The target was an HPt domain-containing protein from Zhongshania, or possibly one domain of it: MSQNNKHTPESIDAQLAELQKGYISKLSEKLQAIMVLWNTYTANKNDADELHKLYRAVHSVAGTSAMLNITEVHQICAEIELILLQMLNPEADEISDHTKLHQLFSQLQILRSNHDFKAMPINLNEHLS

The starting design was a 79-residue minibinder: SEEERRLKRFYRELLRRVGGGGDDDDISDDDTVEELYRKLLRRVRSAKVRAIADYLYYSYVLGEDYYFPPSYKRAFFNN

Backbone model:
């Protein structure tokens, strides 16, 4: 049926929804990769390169989920991102609270296990003016 | 490829909505994905729409993860 309307382009809203679905289909693997980086970092404490790798991976998911309105993933990753950024600061005297990080990564793992990646529709009309 | 065809259609549609269909010198049936992307970067002023275009280009054409600027929250949520 859709091929009979081959000259009618898909709406932007439909294409954005497909973008959201495409990212969500890969999100479980991306979160698993983050969990591996977290485990590697905890096994090799004080390795700045491993901390930077973890931060960059979390930052990427936090940014993309914000862009695509995947709110719960963004919220958890943004909290993790903030703590990791503080840990990257060599002038910080505070011992980063690994207990909070373990809690946040556990929340993220639960989302991954349940495949609970809700996305709110993206409204480009507010962004194209 | 099919992915490139989908991306071309998406970029063309964005350019059409942003430009209001006014300047056909900037949009050609022969444009490559890269040419459409560059035209989008010149015309789109929304940080979120630019990020979507960048993300798609890096992901599907370059095969790379897109690195968001550190201030992405301000750009996406506070105008």
């Amino acid at each position: 049926m859709s091929q009979n309307n081959k000259h009618t382009p898909e709406s932007i809203d439909a294409q954005l929804a497909e973008l959201q679905k495409g990212y969500i289909s890969k999100l479980s693997e991306k979160l698993q990769a983050i969990m591996v980086l977290w485990n590697t970092y905890t096994a090799n404490k004080n390795d700045a390169d491993e901390l930077h790798k973890l931060y960059r991976a979390v930052h990427s998911v936090a940014g993309t989920s914000a862009m695509l309105n995947i709110t719960e993933v963004h919220q958890i990753c943004a909290e993790i991102e903030l703590i990791l950024l503080q840990m990257l600061n060599p002038e910080a005297d505070e011992i980063s609270d690994h207990t909070k990080l373990h809690q946040l990564f556990s929340q993220l793992q639960i989302l991954r296990s349940n495949h609970d990646f809700k996305a709110m529709p993206i409204n480009l009309n507010e962004h194209l003016s | 490829s099919e992915e490139e065809r989908r991306l071309k259609r998406f970029y063309r549609e964005l350019l059409r909505r942003v430009g209001g269909g006014g300047d056909d010198d900037d949009i050609s049936d022969d444009d490559t994905v890269e040419e459409l992307y560059r035209k989008l970067l010149r015309r789109v002023r929304s940080a979120k729409v630019r990020a979507i275009a960048d993300y798609l280009y890096y992901s599907y054409v370059l095969g790379e993860d897109y690195y968001f600027p550190p201030s992405y929250k301000r750009a996406f949520f506070n105008n």

The site was largely helical. The binder's first helix lay against target I12, Q15 and L16, and its third against a hydrophobic patch around target L19 and M67. The following loop and fourth helix covered target H59 to A66, near the charged R56 and E81. All structures and effects on binding described here were computed rather than measured. Each variant was made from, and compared with, the best design so far, called the template.

The Y67D variant was predicted to bind more strongly than the starting design and became the template. The loop tyrosine had rested against target R56 and H59, whereas the aspartate hydrogen-bonded to target S60. A small acidic side chain may have suited this polar, basic surface better than a ring.

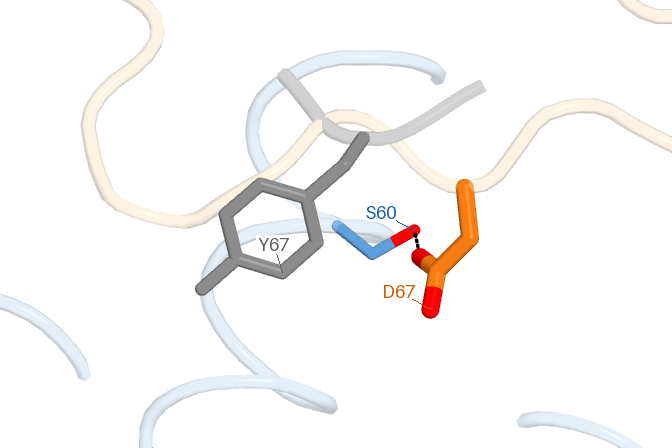
Y67D near target S60, with the old binder overlaid on the new pose, the old side chain gray, the new one orange and target residues blue. Only one of the repeated predictions is pictured each time, with dashes for its possible hydrogen bonds; the text counts only contacts that most of the models share.

As a result of R9L, Y55W and D67S, predicted affinity fell sharply. The tryptophan retained the tyrosine's contacts with target L19, T64 and M67 and added L68, but the serine lost the hydrogen bond to target S60. Position 9 made little contact in either form. Either the added bulk or the missing carboxylate could have been responsible.

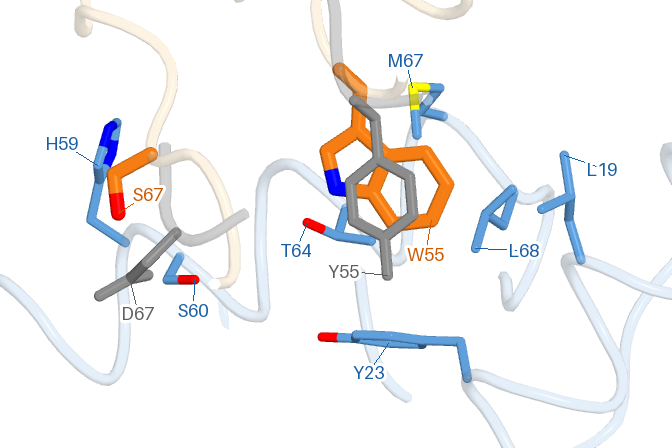
Y55W and D67S with target L19, H59, S60, T64 and M67.

The variant combining L14A, L56I and F76H was modelled as a weaker binder. Alanine only grazed target I12, against which leucine had packed, and histidine gave up the phenylalanine's contact with target M67. Isoleucine still reached target L19. Reduced hydrophobic coverage was a plausible cause.

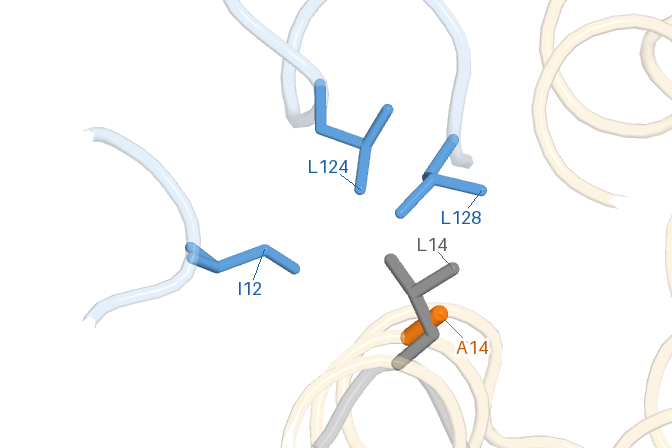
L14A with target I12, L124 and L128.

Once F10T was made, the binder was expected to grip the target more loosely. The phenylalanine had spanned target I12, Q15 and L16, while threonine offered only a hydrogen bond to Q15, apparently a poor exchange for the ring.

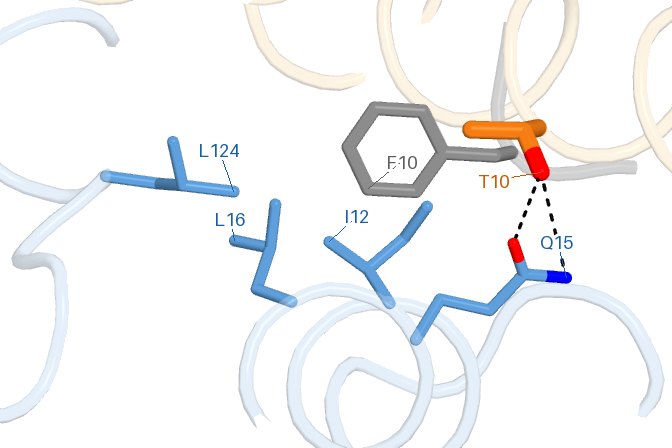
F10T with target I12, Q15 and L16.

With F10Y, Y55W and D67E, computed affinity was far below the template's. No reliable pose emerged, so contacts could not explain the loss. Both variants carrying Y55W had fared badly, but both had also replaced binder D67, leaving the cause unresolved.

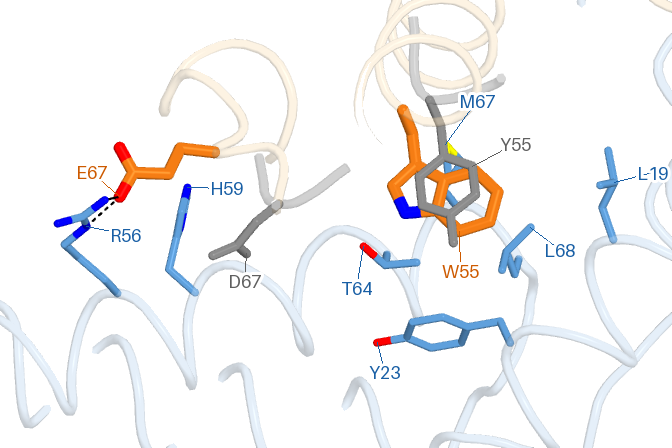
Y55W and D67E with target L19, R56, H59, T64 and M67.

The R6N, S46Q and F76L variant was predicted to bind less strongly. Asparagine lost the arginine's salt bridge to target E10, although glutamine hydrogen-bonded to the backbone of target H127 and leucine still met target M67. The pose shifted, and binder D67 exchanged target S60 for H59, so no single substitution could be blamed.

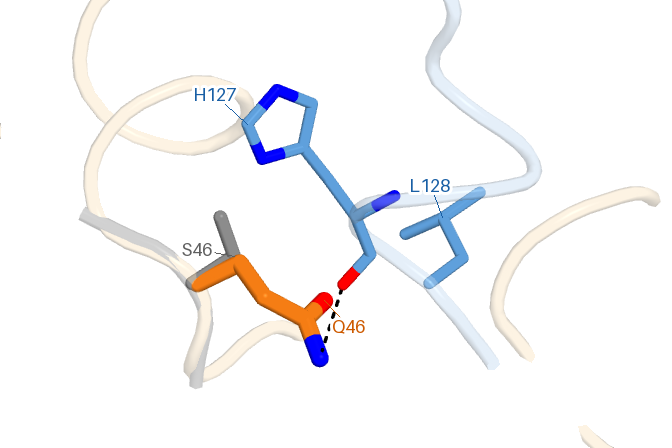
S46Q with target H127 and L128.

F10L alone caused a large drop in predicted affinity. Leucine touched the same target residues as phenylalanine, I12, Q15 and L16, so local contacts did not explain the size of the effect. Polar links elsewhere disappeared, including that from binder D67 to target S60, suggesting that the ring helped seat the whole binder.

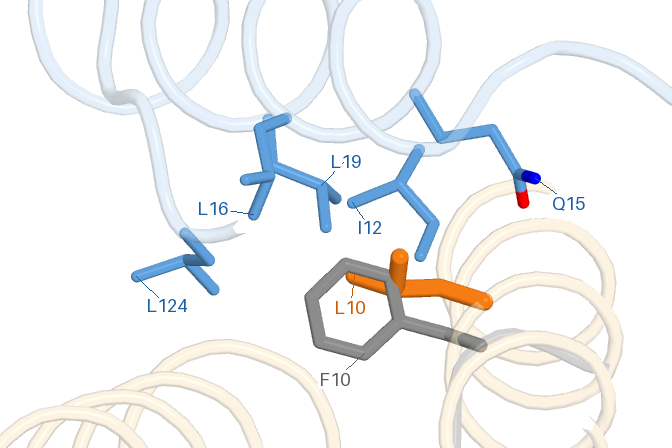
F10L with target I12, Q15, L16 and L19.

Together, L14G, R43V and L56M made a weaker binder in the prediction. Glycine largely withdrew from target I12, methionine lost the leucine's contact with target L19, and position 43 remained off the interface. Glycine may also have destabilized the first helix.

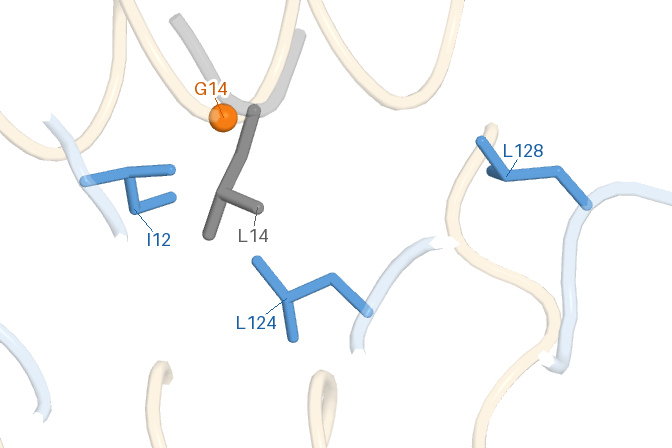
L14G with target I12, L124 and L128.

With F77Q, the modelled grip was about as tight as before, and the template was retained. The ring had lain against target G63 and A66, whereas glutamine found no lasting partner. That packing appeared dispensable in this template.

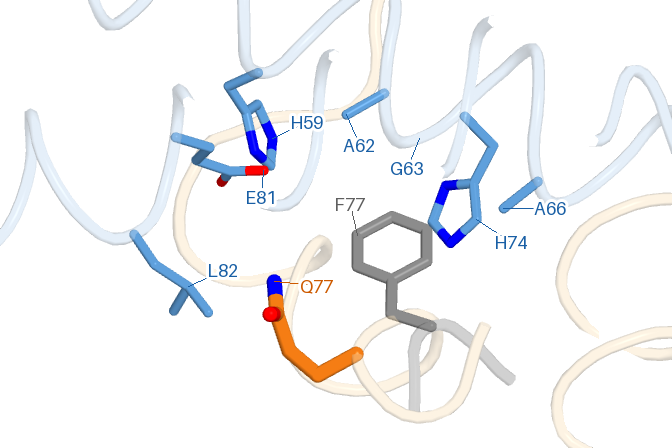
F77Q with target H59, G63, A66 and H74.

The computed affinity of the R17L variant was likewise about the same, and it was not adopted. Arginine's hydrogen bond to target N125 was lost, while leucine kept the contact with target L128 and added I12. The gain may have offset the loss.

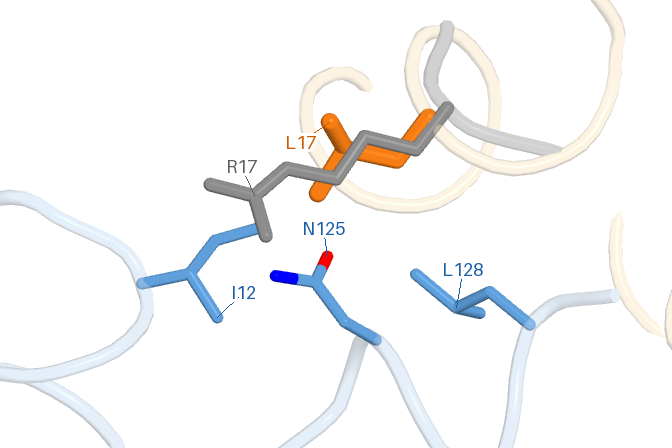
R17L with target I12, N125 and L128.

The R9F variant was predicted to bind about as strongly as the template, which stayed in place. Arginine had only brushed target P9 and E10, and phenylalanine settled against target S11. Binder R6 lost its salt bridge to target E10 without evident cost, suggesting that this edge contributed little.

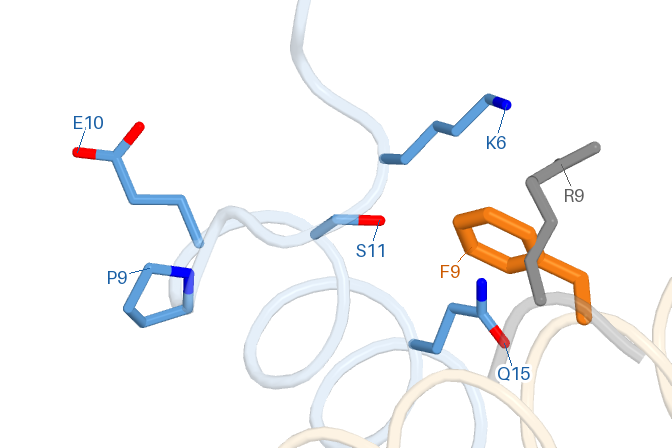
R9F with target P9, E10 and S11.

As a result of R9G, I52M and F77L, predicted affinity decreased. Methionine preserved the isoleucine's contacts with target L16 and M67, leucine moved from target G63 and A66 to H74, and glycine made little contact. Binder K48 also lost its hold on target A66 and M67. Positions 9 and 77 had tolerated other substitutions, but these particular ones were not separated from I52M.

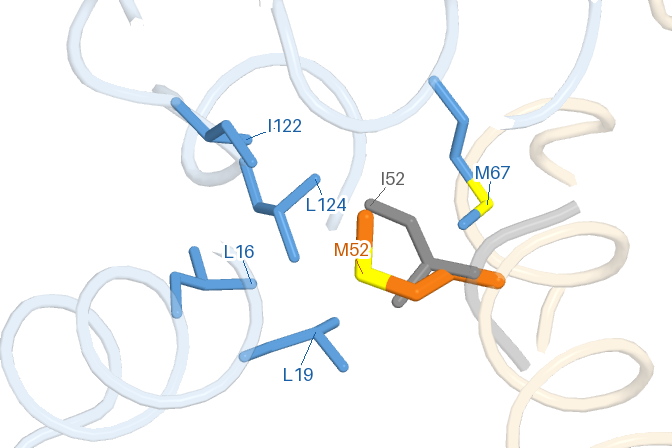
I52M with target L16, L19 and M67.

The variant carrying E13Q, G19T and K48Y was modelled as a stronger binder and became the template. In a shifted pose, tyrosine kept the lysine's contacts with target M67 and H127, added I122 and L124, and hydrogen-bonded to the M67 backbone in place of A66 and N69. Glutamine stayed against target I12 and gained a hydrogen bond to the target E10 backbone, while threonine made no steady contact. An aromatic ring plausibly suited the hydrophobic surroundings of position 48, although its contribution was not isolated.

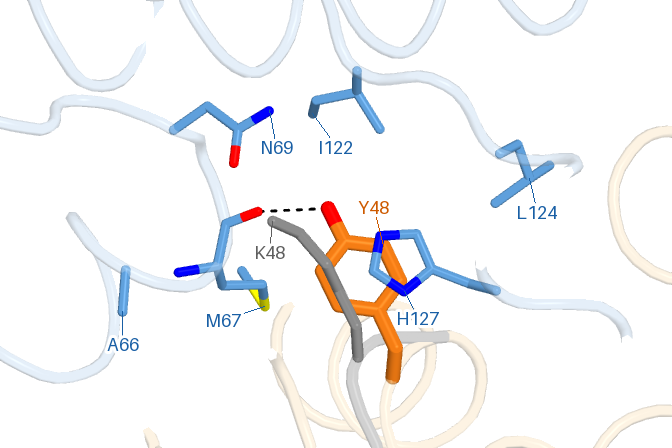
K48Y with target M67, I122, L124 and H127.

Once S46P, Y48H and L56I were made, the expected grip was much looser. Proline touched target H127 and L128 but lost the serine's hydrogen bond to the H127 backbone. Histidine remained bonded to the target M67 backbone but no longer reached I122 or L124, and isoleucine kept target L19. The losses at positions 46 and 48 were the likelier causes.

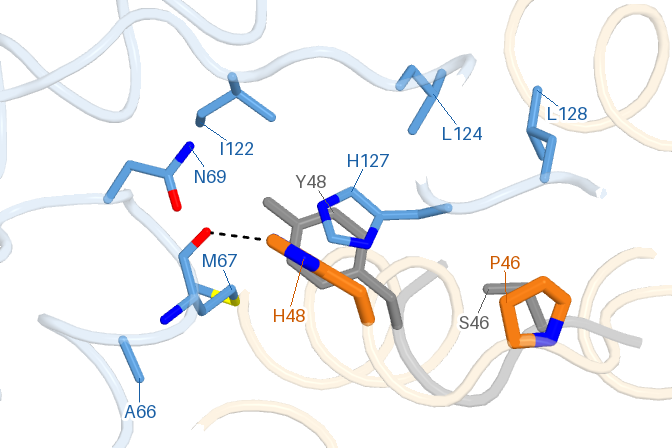
S46P and Y48H with target M67, I122, L124, H127 and L128.

With F10I, Q13R and F76V, computed affinity was lower. Arginine preserved the glutamine's hydrogen bond and valine still met target A66 and M67, but isoleucine retained only target Q15, losing I12 and L16. This was consistent with the earlier sensitivity of position 10.

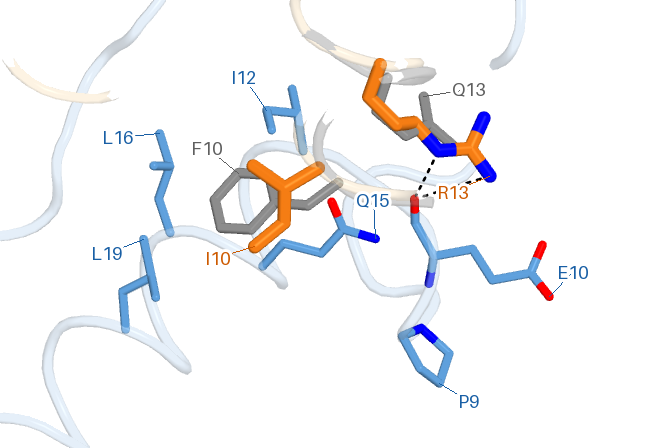
F10I and Q13R with target E10, I12, Q15 and L16.

The K73R variant was predicted to bind about as strongly as the template and was not kept. Lysine had rested on target H74, whereas arginine formed a salt bridge with target E81 and touched L82. Exposed salt bridges compete with water, which may explain the lack of benefit.

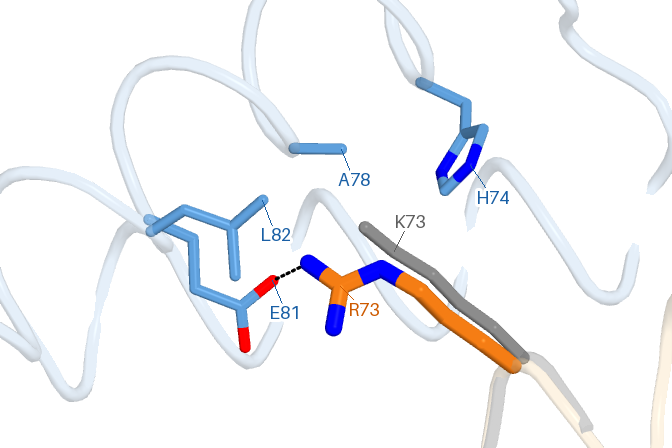
K73R with target H74, E81 and L82.

As a result of F10L, Y72I and N79Q, predicted affinity fell steeply. Isoleucine abandoned the tyrosine's broad contact with target H59, A62, G63, A66 and H74 and its hydrogen bond to E81. Leucine lost target L16, and the terminal glutamine only skimmed the surface. Since F10L alone had been very damaging in an earlier template, the cost of Y72I remained uncertain.

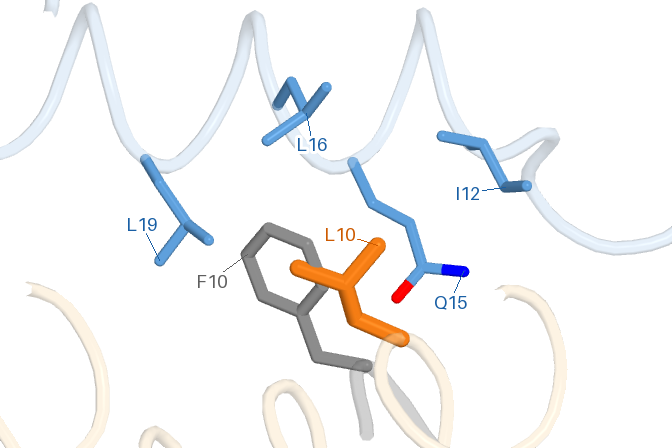
F10L with target I12, Q15, L16 and L19.

The L56I, F68L and F76T variant was modelled as a roughly equal binder, leaving the template unchanged. Isoleucine kept target L19, but leucine lost the ring's packing on target G63, T64 and M67, and threonine lost A66 and M67. New contacts from binder I52, Y55 and Y60 to target L16, L68 and L19, respectively, may have compensated.

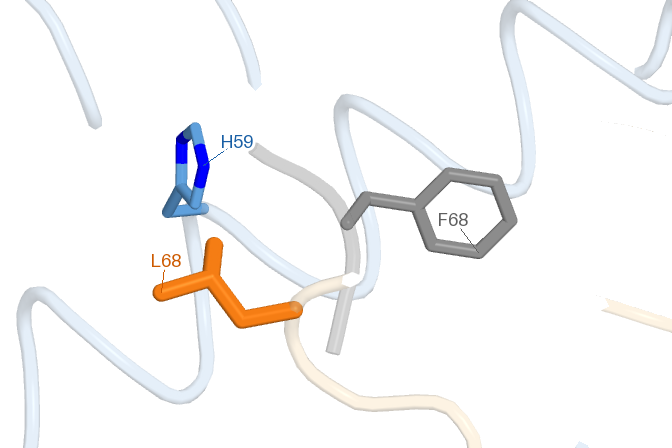
F68L near target H59, with the old binder overlaid on the new pose.

Once D31Q, L56A and K73R were made, the binder was expected to grip more tightly, and this variant became the template. Arginine left target H74 to lie against H59 and pair with E81, alanine drew back from target L19, and position 31 stayed off the interface. Binder A51 gained target M67, and binder L14 gained target L124. Because K73R alone had been neutral, the improvement probably required at least one of the other substitutions. The smaller side chain at position 56 may have let the helices settle differently.

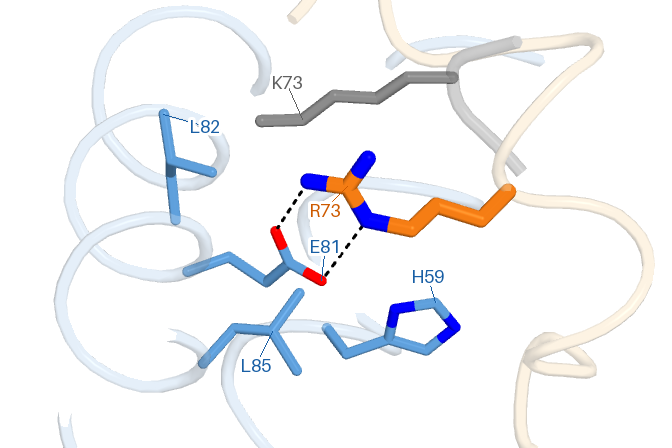
K73R with target H59, E81, L82 and L85, the old binder overlaid on the new pose.

This was the best design overall, carrying E13Q, G19T, D31Q, K48Y, L56A, Y67D and K73R. Its modelled interface was confident, and it was predicted to bind far more strongly than the starting design.

Its sequence was: SEEERRLKRFYRQLLRRVTGGGDDDDISDDQTVEELYRKLLRRVRSAYVRAIADYAYYSYVLGEDYDFPPSYRRAFFNN

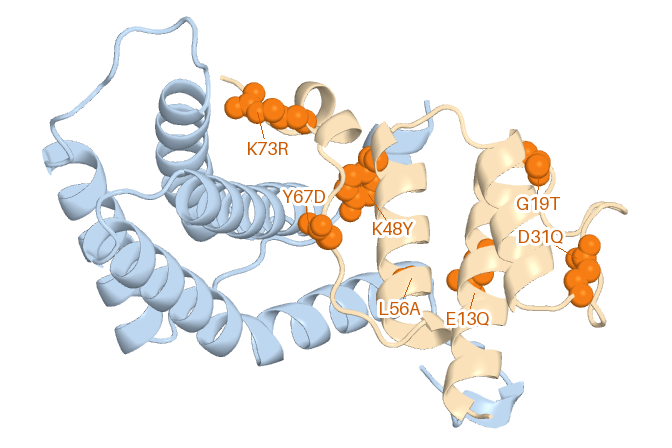
The final complex, with the target pale blue, the binder pale orange and side chains differing from the start as orange spheres.

Overall, the predictions favored hydrophobic coverage of target I12, L16, L19 and M67, bordered by polar contacts. Phenylalanine at binder position 10 was the clearest preference, since every variant replacing it fared worse. Binder L14, I52 and Y55 completed this surface, and tyrosine at 48 extended it toward target I122 and H127, although their support came from combined substitutions. Aspartate was favored at 67, beside target R56 and S60. The best design also used serine at 46 and glutamine at 13 to bond to the target backbone, alanine at 56, and arginine at 73 opposite target E81. Positions 9, 17 and 77 each tolerated a change of chemistry, though F77 packed broadly in the final pose. The predictions argued against replacing F10 and, less directly, against shrinking L14, enlarging Y55, or pairing proline at 46 with histidine at 48.